Student: A tyrosine on one of the target's helices stands out, with a whole stretch of binder helix lying against it. The target is a DUF732 domain-containing protein from Mycobacteroides: MKVGRVSTLVGMAFLSLVNVTTPAARADDTDAEFVRQLNAAGIQTTGTKTGIGNDGRFICNALKMGYAQTSVQYYVKSQYPGYNEANARRFMSIATSTYCPNL

The starting design is an 89-residue minibinder: SDAEEAREARAVLREVKAVRAKRGHPGAWDDIKAEAREELAAAGFDPDDLDLDDPDSYSLPVLRIQAAAAFRVIYRLMRRLGLPVGDDD

Co-folded model of the target and the binder:
Amino acid sequence: MKVGRVSTLVGMAFLSLVNVTTPAARADDTDAEFVRQLNAAGIQTTGTKTGIGNDGRFICNALKMGYAQTSVQYYVKSQYPGYNEANARRFMSIATSTYCPNL
Amino acid sequence: SDAEEAREARAVLREVKAVRAKRGHPGAWDDIKAEAREELAAAGFDPDDLDLDDPDSYSLPVLRIQAAAAFRVIYRLMRRLGLPVGDDD
């Protein structure tokens, strides 16, 4: 389900755990949360919120496909050349917790 | 340093090749090599003088180009598999 706009319905009686509905409809909110967490950790970002979120989703997907963390870290450093090793690892950690917390 | 980055890029390319073979996507490494050949030619290298299966012999600029090609092909594979990687381009 996509939520680019408000879709209010009567299902309010279930306060529930809609955590399972995290996919595309929450991409913009999730991307904003990712950038906010990066900034809170002192990691400077460049580019658009969507572009940064695409990098986060790429990281998560690559790890799920079996790629080593060191290869994904190289990707991060190639996208953000000013990052040292610690920043790249932290970027990956925040990306994983944001986009695939049960990895 | 350039030498350290070259070692990292070589390790990336070896690992990408191994994962693609292991996961049953045997054409993906060939797709990466084909993408890299086009980009190397555009950057002024002669891809016919390169063995794209042996990253140990390449300079860092060649390694960067081939690694970037690998990530683009992997990104396209993710989209083909329906993984959420964004709608853009």

Tutor: That residue is the target's Tyr74. The binder's first helix covers it and reaches the loop holding Tyr67 and Ala68, while its third helix meets the target's Phe58. All structures and binding effects here are computed, not measured.

Student: In the first round, would Glu8Phe/Ile74Tyr outcompete the starting design?

Tutor: No, it is predicted to lose heavily. The binder's Glu8 packs on target Tyr74 and forms a salt bridge with Lys77, while its Ile74 touches target Phe58 and Tyr67. The variant cannot be placed reliably on the target. Lost charge pairing or crowding could be responsible, but neither mutation can be blamed individually.

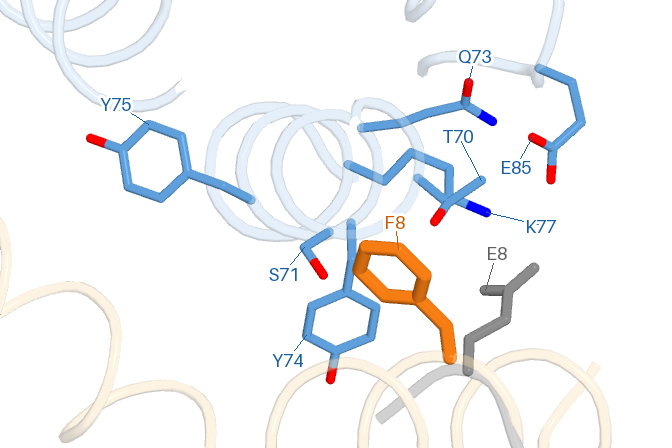
Glu8Phe overlaid on the earlier pose near target Tyr74 and Lys77, with the old side chain gray, the new orange and target residues blue. Each close-up shows one of several predicted models, with close polar atoms joined by dashes; some don't hold up in repeat predictions, and the text doesn't count them.

Student: Give a verdict on Glu5Gln/Leu83Ile: tighter, looser or the same?

Tutor: Much looser, by prediction. Glu5 packs against and hydrogen-bonds to the target's Tyr74, whereas glutamine hardly reaches it. Ile83 keeps leucine's contact with target Asn61, and the binder's Val85 joins in. The loss at Tyr74 may contribute, but the mutations are not separated.

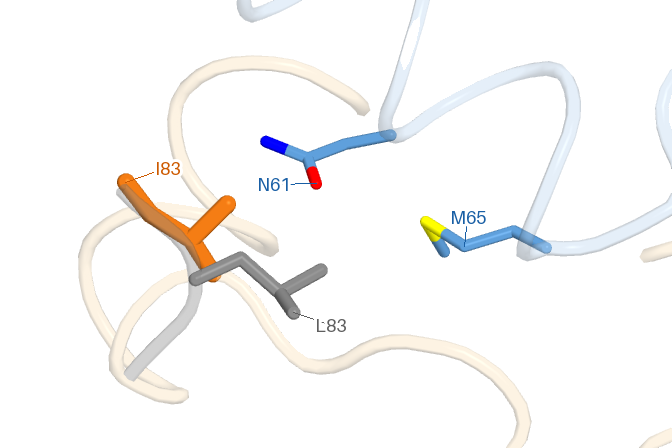
Leu83Ile beside target Asn61 and Met65.

Student: Verdict on Leu83Met alone?

Tutor: Predicted neutral. The longer, flexible methionine keeps the target's Asn61 and also reaches Met65, while the binder's Glu5 loses its hydrogen bond. The starting design stays.

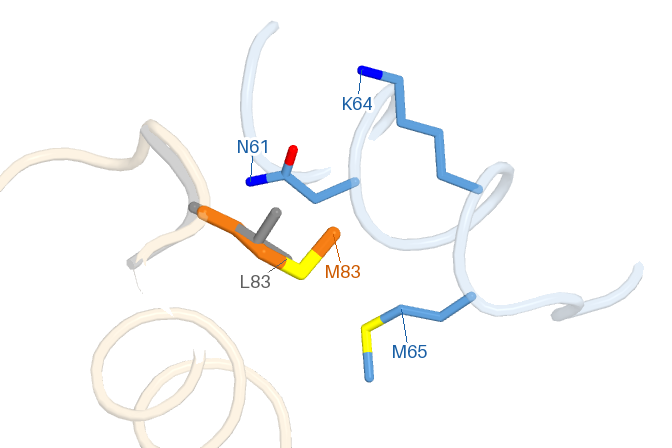
Leu83Met with target Asn61, Lys64 and Met65.

Student: Is Tyr75Lys worse at binding than the starting design?

Tutor: No, it is predicted to be better, and becomes the best design so far. The binder's tyrosine, on the third helix, packs on target Phe58. Lysine keeps that contact and adds packing and a hydrogen bond with the target's own Tyr75. Its carbon chain probably suits the rings while its tip reaches a polar partner.

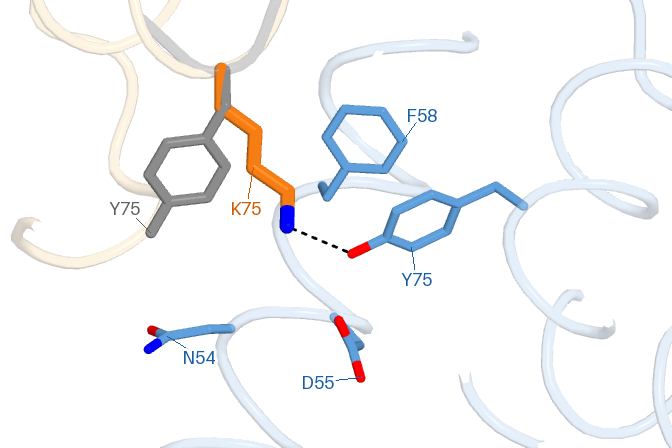
Tyr75Lys near target Phe58 and Tyr75.

Student: Would Met78Glu outcompete that design?

Tutor: No, it would plausibly lose. Met78, also on the third helix, lies against the target's Phe58, Asn61, Ala62 and Met65. Glutamate hydrogen-bonds to Asn61 but gives up Ala62 and Met65, and several other contacts shift. A charge seems poorly suited to this largely nonpolar patch.

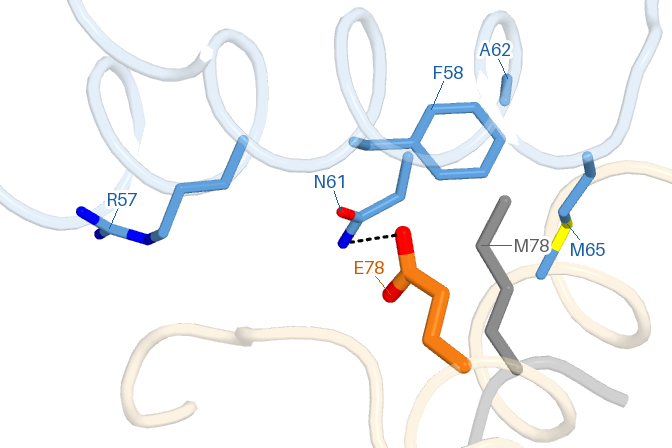
Met78Glu among target Phe58, Asn61, Ala62 and Met65.

Student: Is Lys75Arg tighter, looser or the same?

Tutor: The same, as modelled, so lysine stays. Arginine keeps the contact with target Phe58 and the hydrogen bond to target Tyr75, though it no longer packs against the latter. Either long, basic side chain appears to serve.

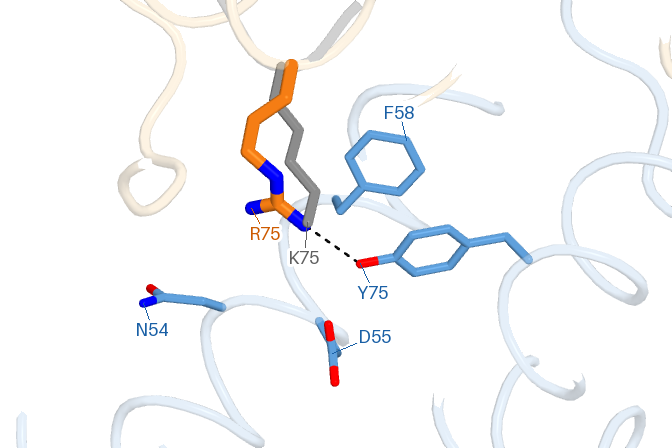
Lys75Arg near target Phe58 and Tyr75.

Student: Verdict on Glu15Asp/Leu83Met?

Tutor: Predicted beneficial, and both mutations enter the best design so far. On the first helix, Asp15 keeps glutamate's hydrogen bonds to the target's Ser71 and Ala68 backbone, while shedding its packing on Tyr67. Met83 again adds target Met65.

Student: Which mutation deserves the credit?

Tutor: Leu83Met was neutral in an earlier background, which hints at aspartate, perhaps because a shorter side chain has less freedom to lose on binding. But Glu15Asp is not seen alone, so the gain belongs to the pair.

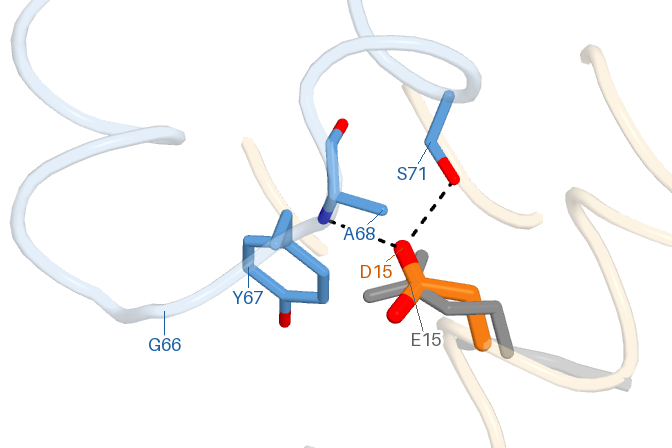
Glu15Asp beside target Tyr67, Ala68 and Ser71.

Student: Is Ala67Val worse than the best design so far?

Tutor: No, the prediction is equivalent. The binder's Ala67, on the third helix, only grazes target Tyr74. Valine is large enough to pack there, but brings no evident benefit, so alanine remains.

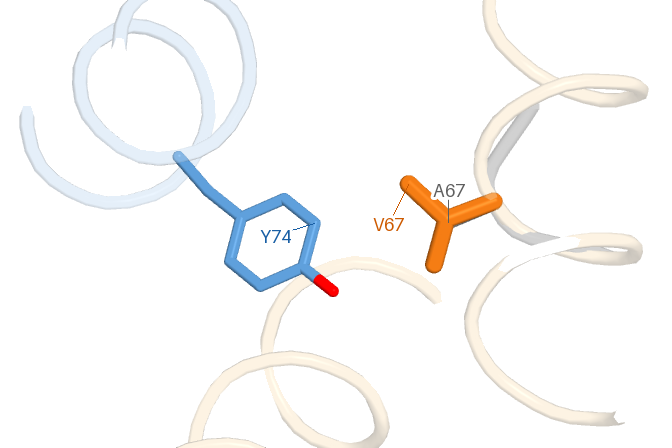
Ala67Val beside target Tyr74.

Student: Would Asp15Tyr outcompete the best design so far?

Tutor: No, it is expected to lose by a wide margin. Tyrosine packs on the target's Tyr67 and Ala68 and hydrogen-bonds to the backbone of Gly66 and Ala68. However, aspartate's bond to Ser71 disappears, as does the binder's Glu5 bond. A compact carboxylate probably fits the start of this target helix better than a ring.

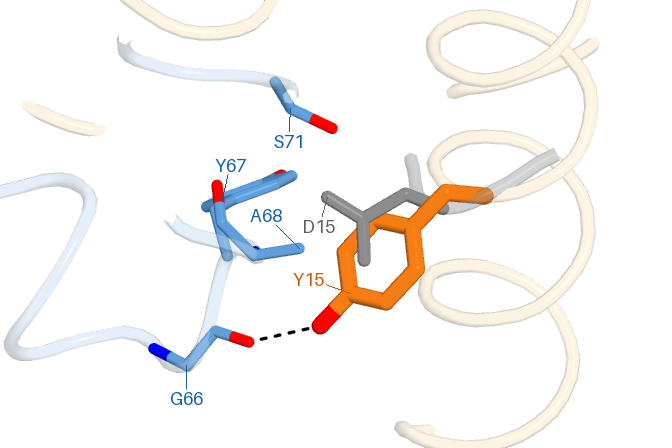
Asp15Tyr with target Gly66, Tyr67, Ala68 and Ser71.

Student: Give a verdict on Phe71Arg: tighter, looser or the same?

Tutor: Computed to be about the same, so phenylalanine stays. From the third helix it touches the target's Phe58, Tyr74 and Tyr75; arginine keeps Phe58 and Tyr75. The binder's Val12 and Ala67 backbone gain contacts with target Tyr75, while its Glu5 and Lys75 lose hydrogen bonds and its Ile74 leaves Phe58. These changes may roughly cancel.

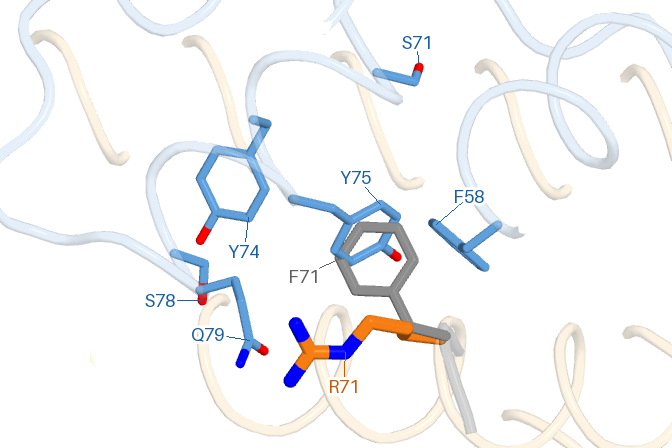
Phe71Arg among target Phe58, Tyr74 and Tyr75.

Student: Verdict on Asp15Tyr/Lys75Leu?

Tutor: Strongly detrimental, by prediction. The variant replaces both the carboxylate that bonds to target Ala68 and Ser71 and the amine that bonds to target Tyr75, and no dependable bound arrangement emerges. Asp15Tyr already fares badly alone, so leucine's share is unclear.

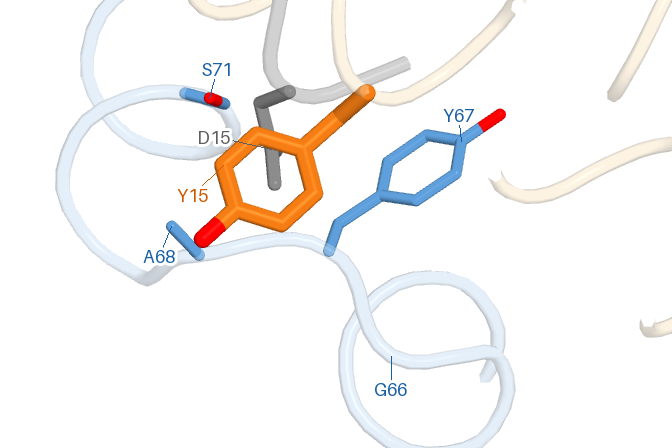
Asp15Tyr overlaid on the earlier pose near target Tyr67, Ala68 and Ser71.

Student: Is Asp15Phe worse than the best design so far?

Tutor: Yes, it is predicted to be far worse. Phenylalanine packs on target Tyr67 but makes none of aspartate's hydrogen bonds. The binder's Val19 also loses Tyr67, and its Glu5 bond goes. Both aromatic replacements forfeit Ser71, suggesting that ring packing cannot substitute for this polar anchor.

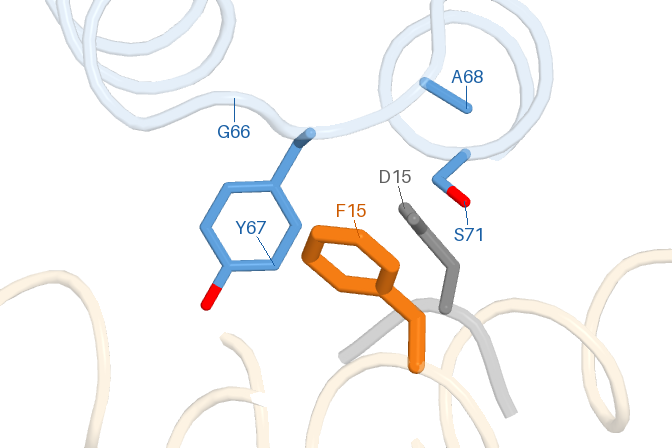
Asp15Phe near target Tyr67, Ala68 and Ser71.

Student: Would Arg20Leu outcompete the best design so far?

Tutor: Yes, plausibly it would, and it is carried forward. Arg20, on the first helix, hydrogen-bonds to target Tyr67 in the starting design but by now only brushes it, as does leucine. The binder's Leu77 also loses target Met65. The contacts do not explain the gain.

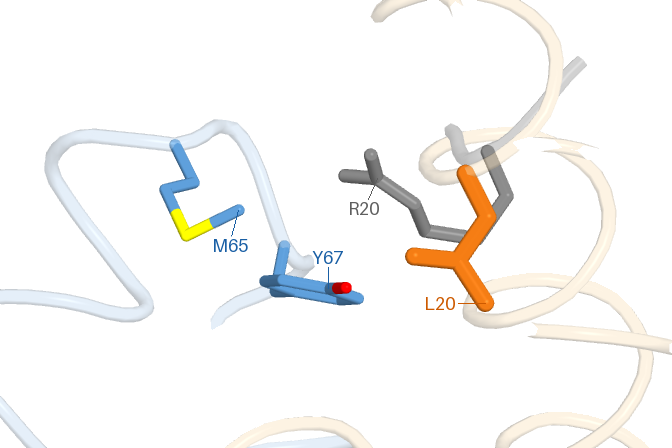
Arg20Leu near target Met65 and Tyr67.

Student: Is Asp87Leu tighter, looser or the same?

Tutor: The same, in the prediction, so aspartate stays. It sits in the binder's tail, scarcely touching target Asn54, and leucine finds no lasting partner. There seems little here to gain or lose.

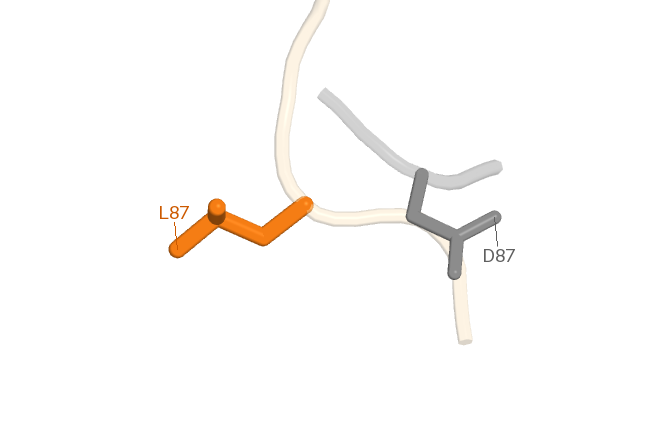
Asp87Leu, with no target residue close enough to draw.

Student: Verdict on Val19Gln?

Tutor: Predicted neutral, so valine stays. Val19, on the first helix, packs on target Tyr67. Glutamine preserves that, reaches Gly66 and hydrogen-bonds to its backbone. The new bond may merely replace one with water.

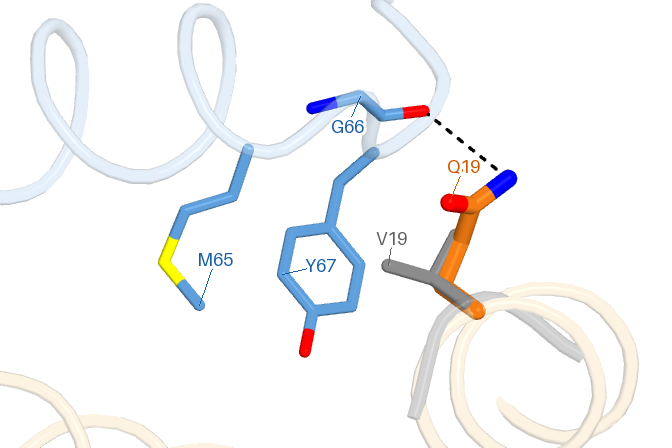
Val19Gln beside target Gly66 and Tyr67.

Student: Is Ala9Arg/Asp88Lys worse than the best design so far?

Tutor: Yes, far worse in the model. Arg9 keeps alanine's packing on target Tyr74 and adds a hydrogen bond, but the binder's Glu5 loses hold of that ring and its Phe71 leaves target Phe58. In the tail, residue 88 is only marginally in touch with target Asn54 either way. Arginine may crowd the first helix, though neither mutation is isolated.

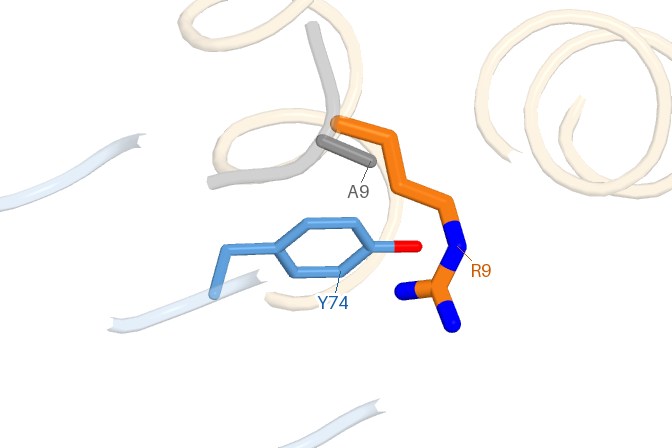
Ala9Arg against target Tyr74.

Student: Which design comes out best overall?

Tutor: The one carrying Glu15Asp/Arg20Leu/Tyr75Lys/Leu83Met. It is predicted to bind far better than the start, with a confidently modelled interface: SDAEEAREARAVLRDVKAVLAKRGHPGAWDDIKAEAREELAAAGFDPDDLDLDDPDSYSLPVLRIQAAAAFRVIKRLMRRLGMPVGDDD

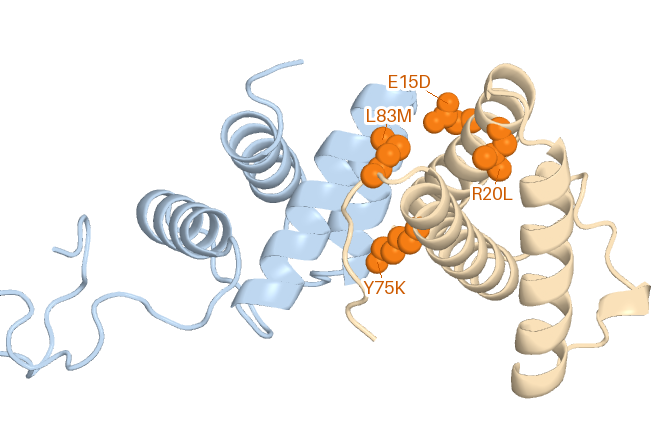
The final complex, with the target pale blue, the binder pale orange and the mutated side chains as orange spheres.

Student: So what does this target want from a binder?

Tutor: The predictions favor nonpolar cover for its aromatic rings, with a few well-placed polar groups. On the binder's first helix, Glu5, Glu8, Ala9 and Val12 cover target Tyr74, with Glu8 also pairing with Lys77. Binder position 15 wants a carboxylate, aspartate in the best design, for the target's Ser71 and Ala68 backbone. The binder's Val16 and Val19 rest on target Tyr67, and leucine is preferred to arginine at position 20.

On the third helix, the binder's Phe71, Ile74 and Met78 surround target Phe58, although position 71 tolerates arginine. Position 75 favors lysine or arginine, reaching the target's Tyr75. Just beyond, the binder's Met83 covers target Asn61 and Met65.

The predictions argue against aromatic rings at binder position 15 and glutamate at 78. They also urge caution with changes around target Tyr74, at binder positions 5, 8 and 9, though that evidence comes only from paired mutations. An extra contact or hydrogen bond does not by itself make a better predicted binder.